Design review of a nanobody against CbpM

The starting design is a nanobody that sits with all three CDR loops and part of its framework against the chaperone modulator CbpM from Micromonosporaceae. Its structures and binding effects are computed estimates that experiments would have to confirm.

Target sequence: MPYTLVRSAKTARLSLDAFAADADVHPELLRRLVNLGLIDPYVDSAGQFWFSPTQLSTLARARRLHDGLGLNYAAVGIVLDLLARIDELEAAVRSGRRPARRSPPWT

Starting nanobody: EVQLVESGGGLVQAGGSLRLFCAASGFTFSDYLMAWLRQAPGKRREWVALIDFRRRATYADSVKDRFTISRDNAKNTVSLQMNSLKPEDTAIYFCARSELSGLTLWGQGTQVTVSS

Structure prediction before any mutation:
Amino acid sequence: MPYTLVRSAKTARLSLDAFAADADVHPELLRRLVNLGLIDPYVDSAGQFWFSPTQLSTLARARRLHDGLGLNYAAVGIVLDLLARIDELEAAVRSGRRPARRSPPWT
Amino acid sequence: EVQLVESGGGLVQAGGSLRLFCAASGFTFSDYLMAWLRQAPGKRREWVALIDFRRRATYADSVKDRFTISRDNAKNTVSLQMNSLKPEDTAIYFCARSELSGLTLWGQGTQVTVSS
Repeated sequence: MPYTLVRSAKTARLSLDAFAADADVHPELLRRLVNLGLIDPYVDSAGQFWFSPTQLSTLARARRLHDGLGLNYAAVGIVLDLLARIDELEAAVRSGRRPARRSPPWT
Repeated sequence: EVQLVESGGGLVQAGGSLRLFCAASGFTFSDYLMAWLRQAPGKRREWVALIDFRRRATYADSVKDRFTISRDNAKNTVSLQMNSLKPEDTAIYFCARSELSGLTLWGQGTQVTVSS
């Protein structure tokens, strides 16, 4: 289902150019990050990419790993997947539920 | 020059299966998110499935669990396996490459017709 974005800045879906400007990254870097799976765009029915302002924190985290630890962006993807799995496992420990088995992202 | 050439379309009975292929050339294939879109007569073009370099796939709700996109980065090909086909899947199917703002570069398409 296509949807029209734009409400307030806090809830709007942003175009690629607007999101890249807000994140202070070149649009071509953002396209590569999308292809690498580090940012998942919302895709409307016509195939246009849209981004949520909440994804700025995801991008900022990827950039900190890239710039601060010297990781290439493919490696950043693996680290982010591992961090998400750690969060999942910690939540399962707090609730007493057995975590679901998942294949590692590098296999 | 960039080329995307689709093939594998045809006529199939409802409930049947079909596999589409896309041959890509003229660009560094592994740098781009690839996708399939479709356009039914009198309707606007809509995306169907997309796949990134890490081979993670995303599907439109209308085809989820019935269609499977895959890519072969060594052969520069994209495939779409279509199972449990319905008459509403009848359309021209286009292979697409991501551009800056979306899935806006596509080939000439291949016709899929699903008879009831």

Numbering is sequential along each chain, with no antibody scheme, and residues belong to the binder unless marked as the target's.

CDR1 hydrogen bonds through its backbone to target Arg31 and Asn35. In CDR2, Phe53 rests on target Asn35 and Leu36, while Arg54 and Arg56 form salt bridges with target Asp81 and Asp40, respectively. In CDR3, Leu100 lies against target Glu28 and Arg31, and Ser101 and Leu103 pair with the backbone of the target strand at Phe49 and Gly47. Framework Trp47 meets target Val43 through Ser45. This is the initial working design, and each candidate is compared with the working design it is made from.

Ser30Thr/Asp52Phe/Leu103Met scores far below the start. Ser30 had a backbone bond to target Asn35, Asp52 grazed target Val34 through Gly37, and Leu103 lay on target Gly47 and Phe49. A phenyl ring at 52 may crowd the site, but no reliable pose emerges to show this.

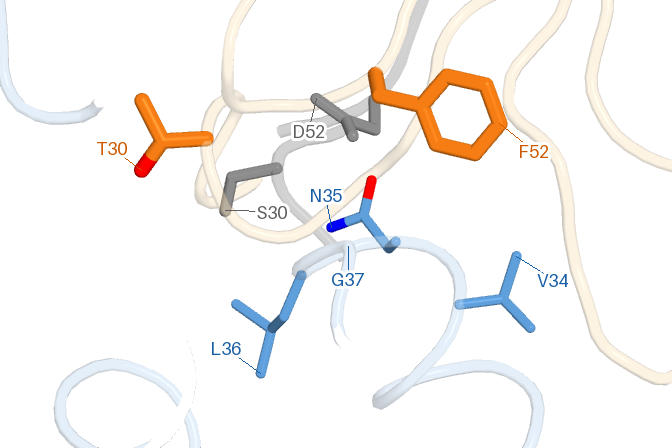
Asp52Phe and Ser30Thr near target Val34 through Gly37, with old side chains gray, new ones orange and target residues blue. Dashes in these pictures mark polar contacts in a single prediction; the description keeps to bonds found in a majority of the models.

With Glu99Met/Leu100Phe, predicted binding is much weaker. Glu99 made little contact, whereas Leu100 leaned on target Glu28 and Arg31. A rigid ring may fit poorly against these charged residues, although the new placement is too uncertain to tell.

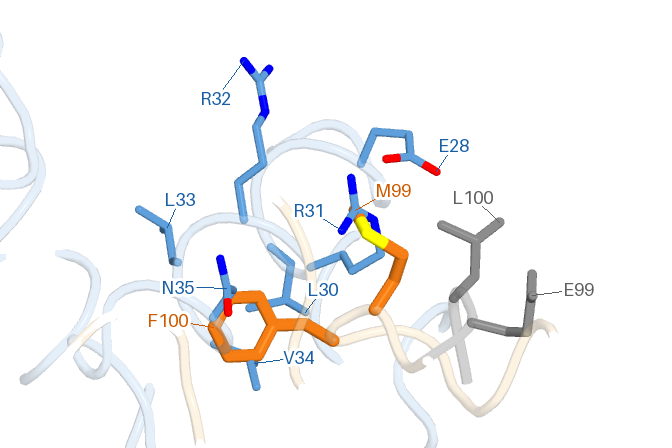
Leu100Phe and Glu99Met, laid onto the earlier pose near target Glu28, Arg31 and Asn35.

Arg54Tyr/Gly102Ser/Leu103Met underperforms badly in silico and has no dependable pose. Tyrosine cannot reproduce the salt bridge from Arg54 to target Asp81. That is a plausible cost, though inseparable from the two changes beside the target strand.

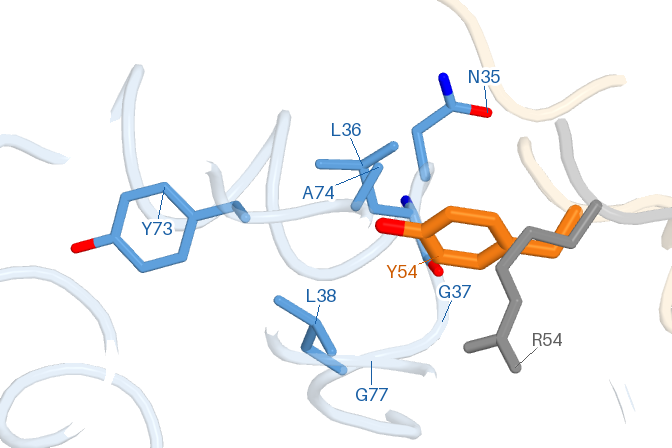
Arg54Tyr, laid onto the earlier pose near target Leu36, Gly37 and Gly77.

Gly102Asp alone makes predicted affinity fall steeply, leaving the complex ill defined. The glycine only brushed target Gly47 through Phe49, but both its neighbours bond to that strand. A carboxylate between them may disturb the pairing.

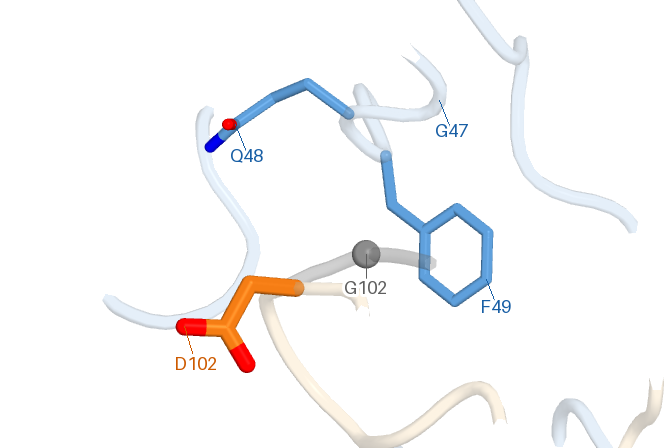
Gly102Asp, laid onto the earlier pose beside target Gly47, Gln48 and Phe49.

Asp52Asn/Leu100Gly outperforms the start in silico and becomes the working design. Where aspartate hardly made contact, Asn52 rests on target Gly37 and hydrogen bonds to target Asp40, suggesting that a neutral donor suits this acidic neighbour. Gly100 trades side-chain packing for a backbone bond to target Arg31. Leu33 also settles against target Val34, Asn35 and Phe49, while Trp47 loses some hydrogen bonding. Either replacement could supply the gain.

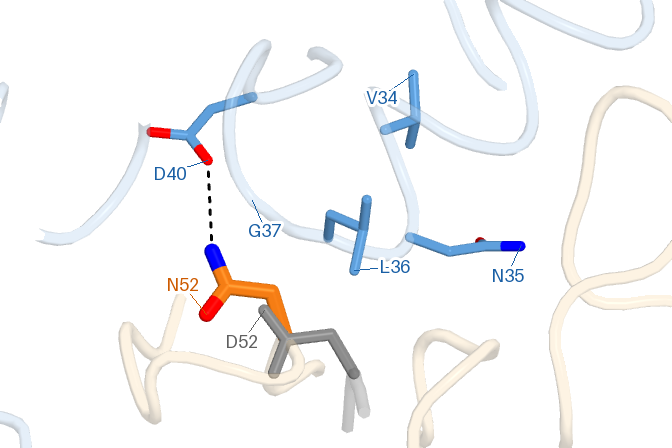
Asp52Asn beside target Gly37 and Asp40.

Predicted affinity rises with Phe53Val/Gly102Arg/Thr104Asp, and all three are carried forward. Val53 keeps the hydrophobic contact with target Leu36 but gives up a backbone bond to target Asn35. Arg102 lies against target Gln48, which glycine only skimmed, and position 104 has no lasting contact before or after. Framework Arg44 and Arg45 gain bonds to target Ser45, and Leu50 reaches target Pro41.

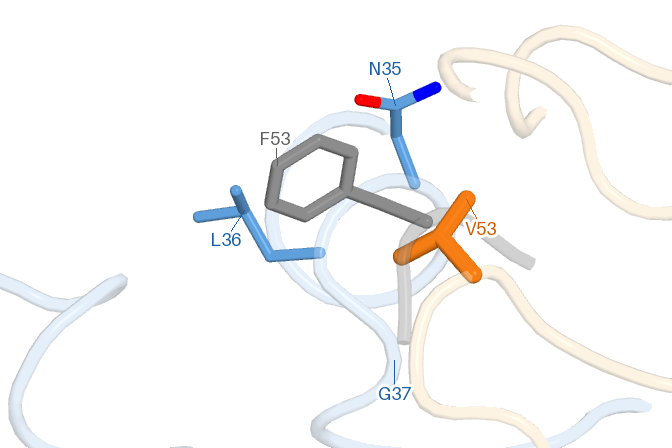
Phe53Val next to target Asn35, Leu36 and Gly37.

Arg56Pro/Arg102Asn is predicted to weaken binding greatly. Asn102 still meets target Gln48, but proline loses the salt bridge to target Asp40 and the bond to target Gly37. Asn52 loses its bonds to the same pair, so disruption of CDR2 seems the likelier cause.

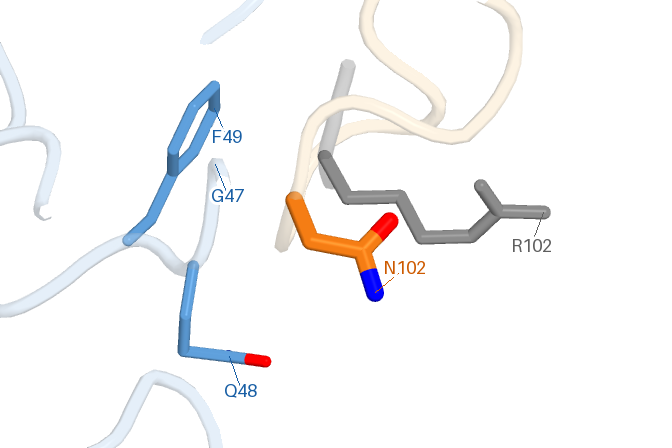
Arg102Asn alongside target Gly47, Gln48 and Phe49.

Leu33Gln/Glu99Gln/Arg102Ile scores far below the working design. Polar Gln33 scarcely reaches target Val34 and Asn35, which leucine covered. Gln99 loses a backbone bond to target Asn35, and Ile102 has no stable hold on target Gln48. The binder shifts and sheds framework bonds to target Ser45, so no single cause stands out.

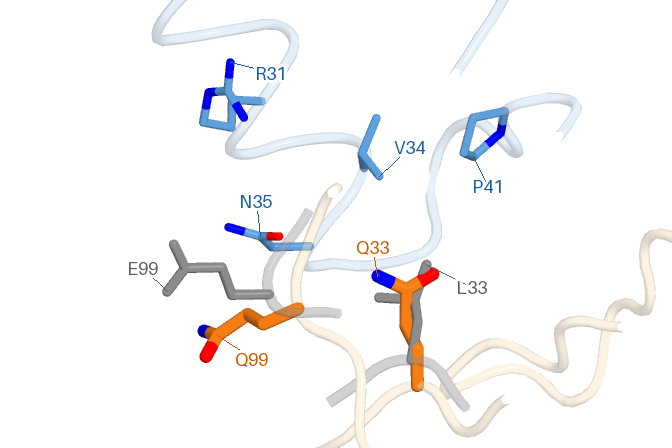
Leu33Gln and Glu99Gln near target Arg31, Val34, Asn35 and Pro41.

For Val53Asp, predicted binding is far weaker. Aspartate still touches target Leu36 and restores the backbone bond to target Asn35, but Asn52 loses its bonds to target Gly37 and Asp40. A negative charge against leucine, near an acidic patch, probably unsettles the loop.

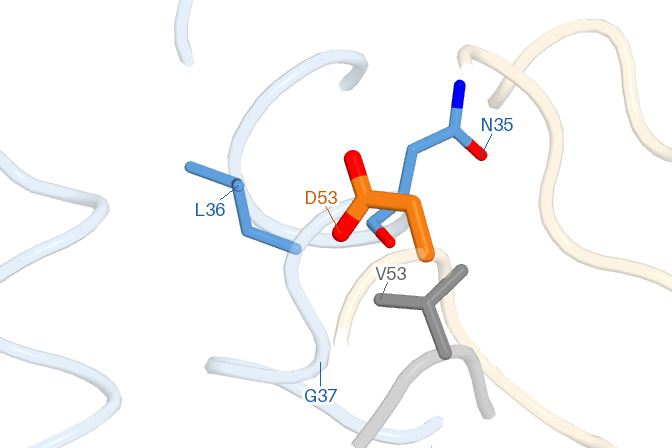
Val53Asp against target Asn35, Leu36 and Gly37.

Gly100Trp underperforms by a wide margin in silico. The indole reaches target Glu28 and Arg31, where glycine made little contact, and Ser101 gains bonds to the strand. However, Asp31 loses its bond to target Asn35, and Arg44 and Arg45 lose theirs to target Ser45. Accommodating the bulk appears to cost more than the added contacts return.

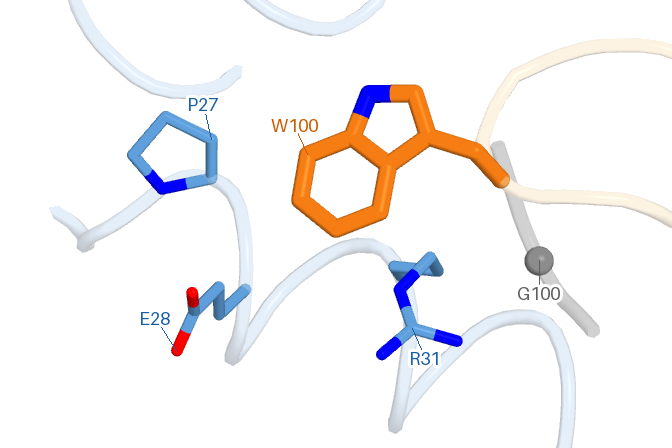
Gly100Trp near target Pro27, Glu28 and Arg31, with the old binder laid onto the new pose.

Predicted affinity falls with the reversion Arg102Gly. Packing against target Gln48 disappears, and CDR2 rearranges, losing the Asn52 bonds to target Gly37 and Asp40. This isolates a benefit of arginine over glycine in the working design, without showing that its charge matters.

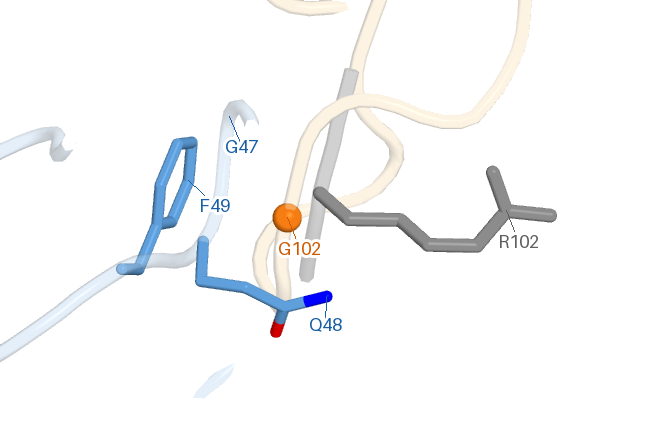
Arg102Gly beside target Gly47, Gln48 and Phe49.

Leu50Ile/Thr58Arg/Ser98Thr is predicted to weaken binding sharply. Ile50 loses leucine's contact with target Pro41, while positions 58 and 98 still touch target Asp40 and Phe49, respectively. Arg54 also loses a bond it had acquired to the backbone of target Gly77. Branching close to the backbone at 50 or 98 may alter the fit, but the contacts do not clearly explain so large a drop.

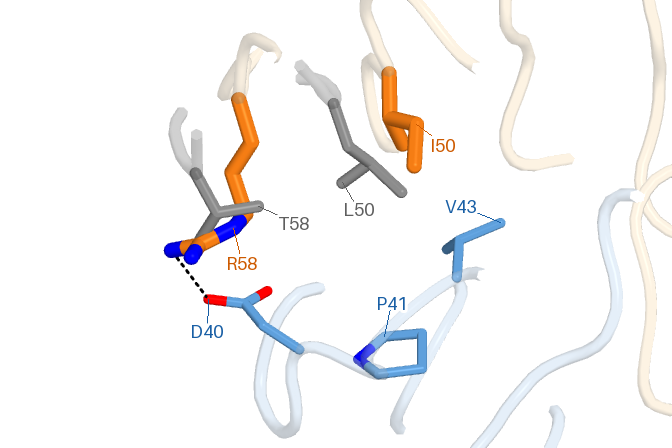
Thr58Arg and Leu50Ile near target Asp40, Pro41 and Val43.

Leu50Val/Ser98Lys/Gly100Asp scores far below the working design and cannot be placed with confidence. It shortens the side chain that met target Pro41, puts a long cation where serine touched target Phe49, and adds an acid at 100. Any of these could be responsible.

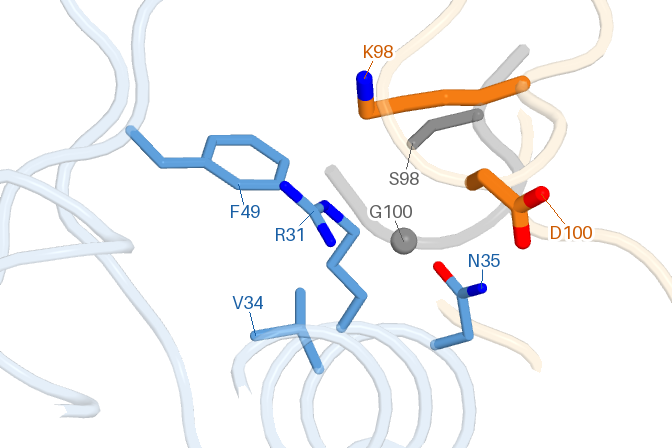
Gly100Asp and Ser98Lys near target Arg31, Val34, Asn35 and Phe49.

With Asp31Asn/Arg54Lys/Ser98Asp, predicted affinity falls heavily and no trustworthy pose remains. Asp31 had a backbone bond to target Asn35, and Arg54 spanned target Leu36, Gly37, Gly77 and Asp81. Lysine keeps the charge but lacks arginine's flat array of hydrogen bond donors, while Asp98 may be a poor neighbour for the ring of target Phe49.

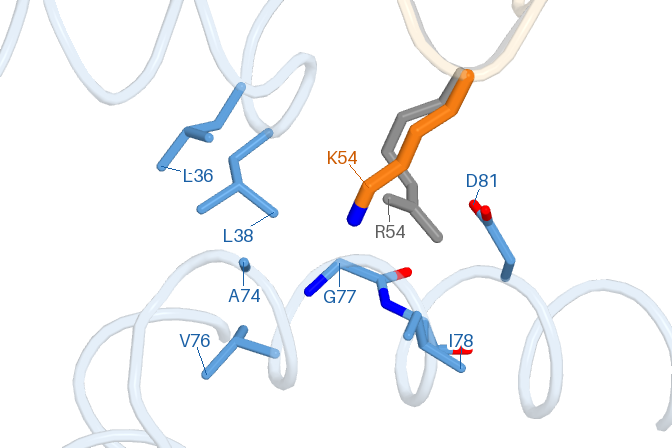
Arg54Lys, laid onto the earlier pose near target Leu36, Gly77 and Asp81.

Arg54Phe/Leu103Asn underperforms severely in silico, with no reliable placement. Phenylalanine cannot supply arginine's polar links to target Gly77 and Asp81, and asparagine puts an amide where leucine covered target Val43, Gly47 and Phe49. Both patches probably lose a well-matched partner.

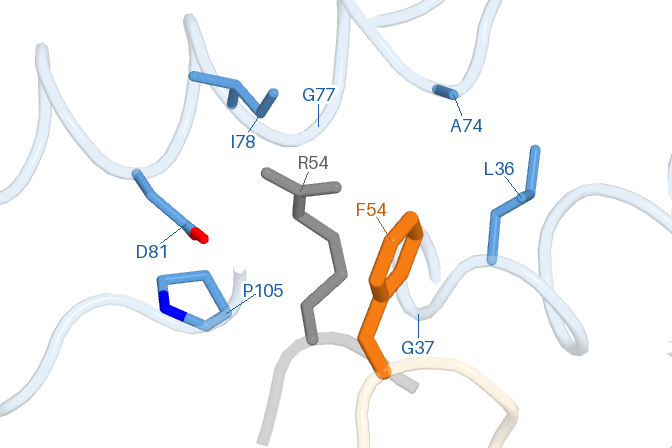
Arg54Phe among target Leu36, Gly37, Gly77 and Asp81.

Predicted binding is much weaker for Arg54Leu/Gly100Leu. Leu54 retains only the contact with target Leu36, and Leu100 leans on target Arg31. The binder moves, drawing Asn52 off target Gly37. Hydrophobic contact alone seems insufficient at 54, though the bulk at 100 may also contribute.

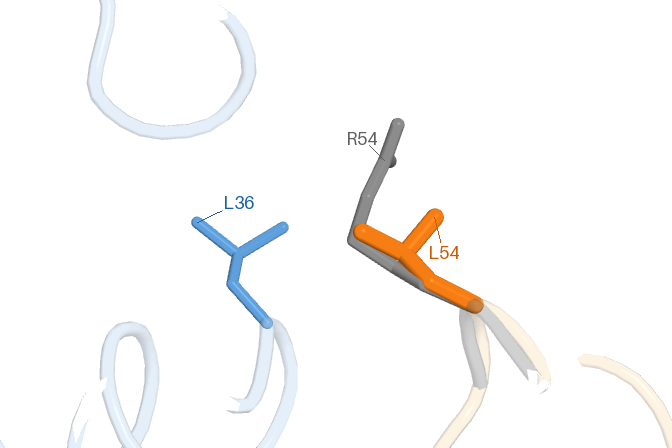
Arg54Leu beside target Leu36, with the old binder laid onto the new pose.

Ser98Gly is predicted to strengthen binding and joins the working design. Position 98 largely withdraws from target Phe49, and Leu33 now meets that ring. Asn52 gains packing against target Asp40, and the Gly100 backbone bonds to target Asn35 in place of Asp31 and Glu99. Extra room or flexibility may let the loops seat better, even though Arg56 loses its salt bridge to target Asp40.

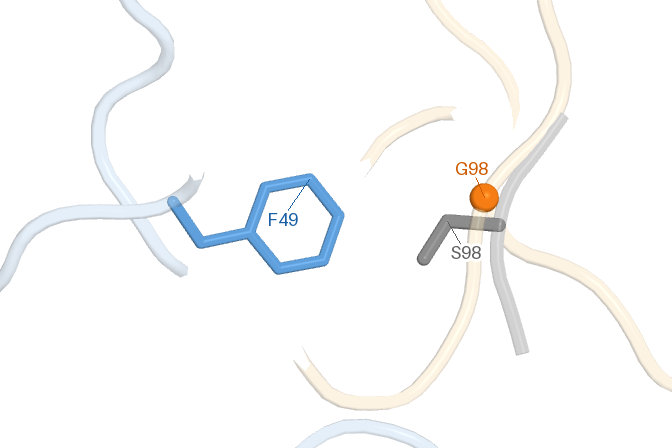
Ser98Gly next to target Phe49.

Val53Arg/Arg54His/Gly100Ala scores below the new working design. Arg53 stays on target Leu36 and bonds to the backbone of target Asn35, Ala100 adds contact with target Arg31, and Arg56 regains its salt bridge. His54 touches target Asp81 but lacks the salt bridge to it and the bond to target Gly77, losses that may outweigh those gains.

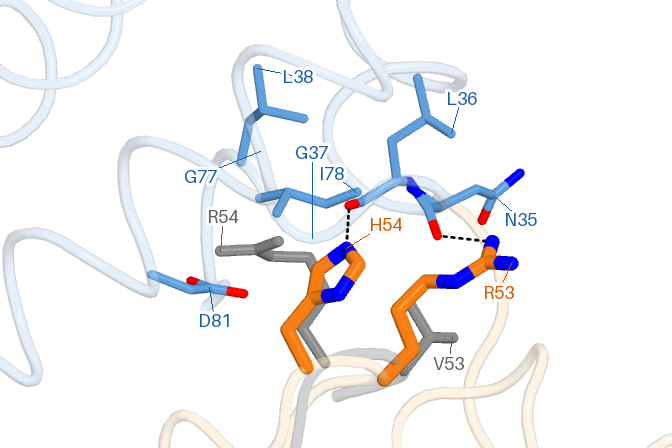
Arg54His and Val53Arg near target Asn35, Leu36, Gly77 and Asp81.

Arg56Gln/Thr58Tyr/Arg102Val leaves predicted affinity essentially unchanged, and the working design stays as it is. Arg56 was by now marginal, and glutamine makes no lasting contact. Tyr58 hydrogen bonds to target Asp40, which threonine only grazed, and Val102 keeps the contact with target Gln48. Packing may therefore matter more than positive charge at 102, although opposing effects could be cancelling.

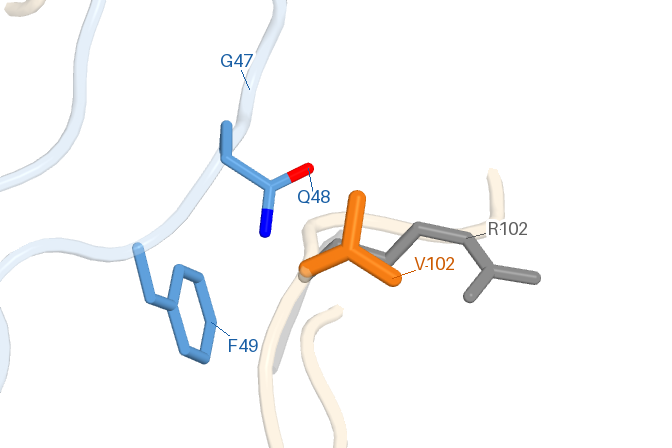
Arg102Val alongside target Gly47, Gln48 and Phe49.

The best design overall carries Asp52Asn/Phe53Val/Ser98Gly/Leu100Gly/Gly102Arg/Thr104Asp. Its predicted binding is far stronger than that of the start, and its interface is modelled with confidence.

Final nanobody: EVQLVESGGGLVQAGGSLRLFCAASGFTFSDYLMAWLRQAPGKRREWVALINVRRRATYADSVKDRFTISRDNAKNTVSLQMNSLKPEDTAIYFCARGEGSRLDLWGQGTQVTVSS

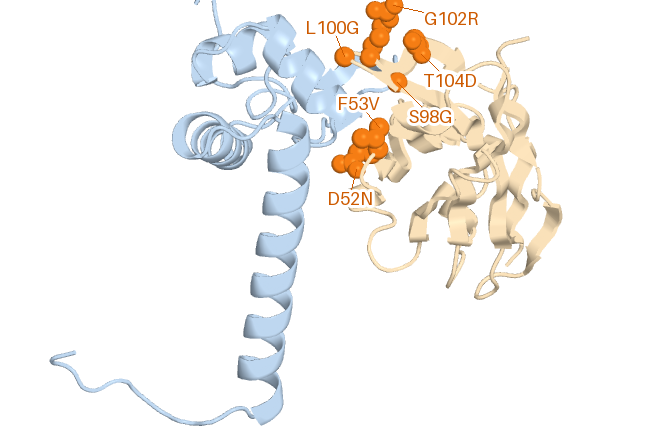
The whole final complex, with the target pale blue, the binder pale orange and side chains that differ from the start as orange spheres.

The predictions favor a binder that holds this target mainly through CDR2 and CDR3. In CDR2, they favor arginine at 54, lying across target Leu36 and Gly37 and bonding to target Gly77 and Asp81. Every candidate that replaces it underperforms, although each also carries other replacements. Position 52 appears to suit a neutral amide that bonds to target Gly37 and Asp40, and position 53 a modest hydrophobic side chain on target Leu36.

In CDR3, the predictions favor glycine at 98 and 100, a side chain at 102 that rests on target Gln48, and intact backbone pairing from Ser101 and Leu103 to the target strand. Leu33, Trp47, Leu50 and Leu103 provide hydrophobic cover for target Pro41, Val43 and Phe49. Positions 56 and 58 seem to allow some variation in the final design.

The clearest things to avoid, each from a single replacement, are aspartate at 53 or 102, tryptophan at 100 and a return to glycine at 102. Combined replacements argue less directly against proline at 56, charge at 98 and polar side chains at 33 or 103. Throughout, the predictions favor keeping the polar links of Asn52 and Arg54 and leaving CDR3 room to settle over adding bulk for extra contact.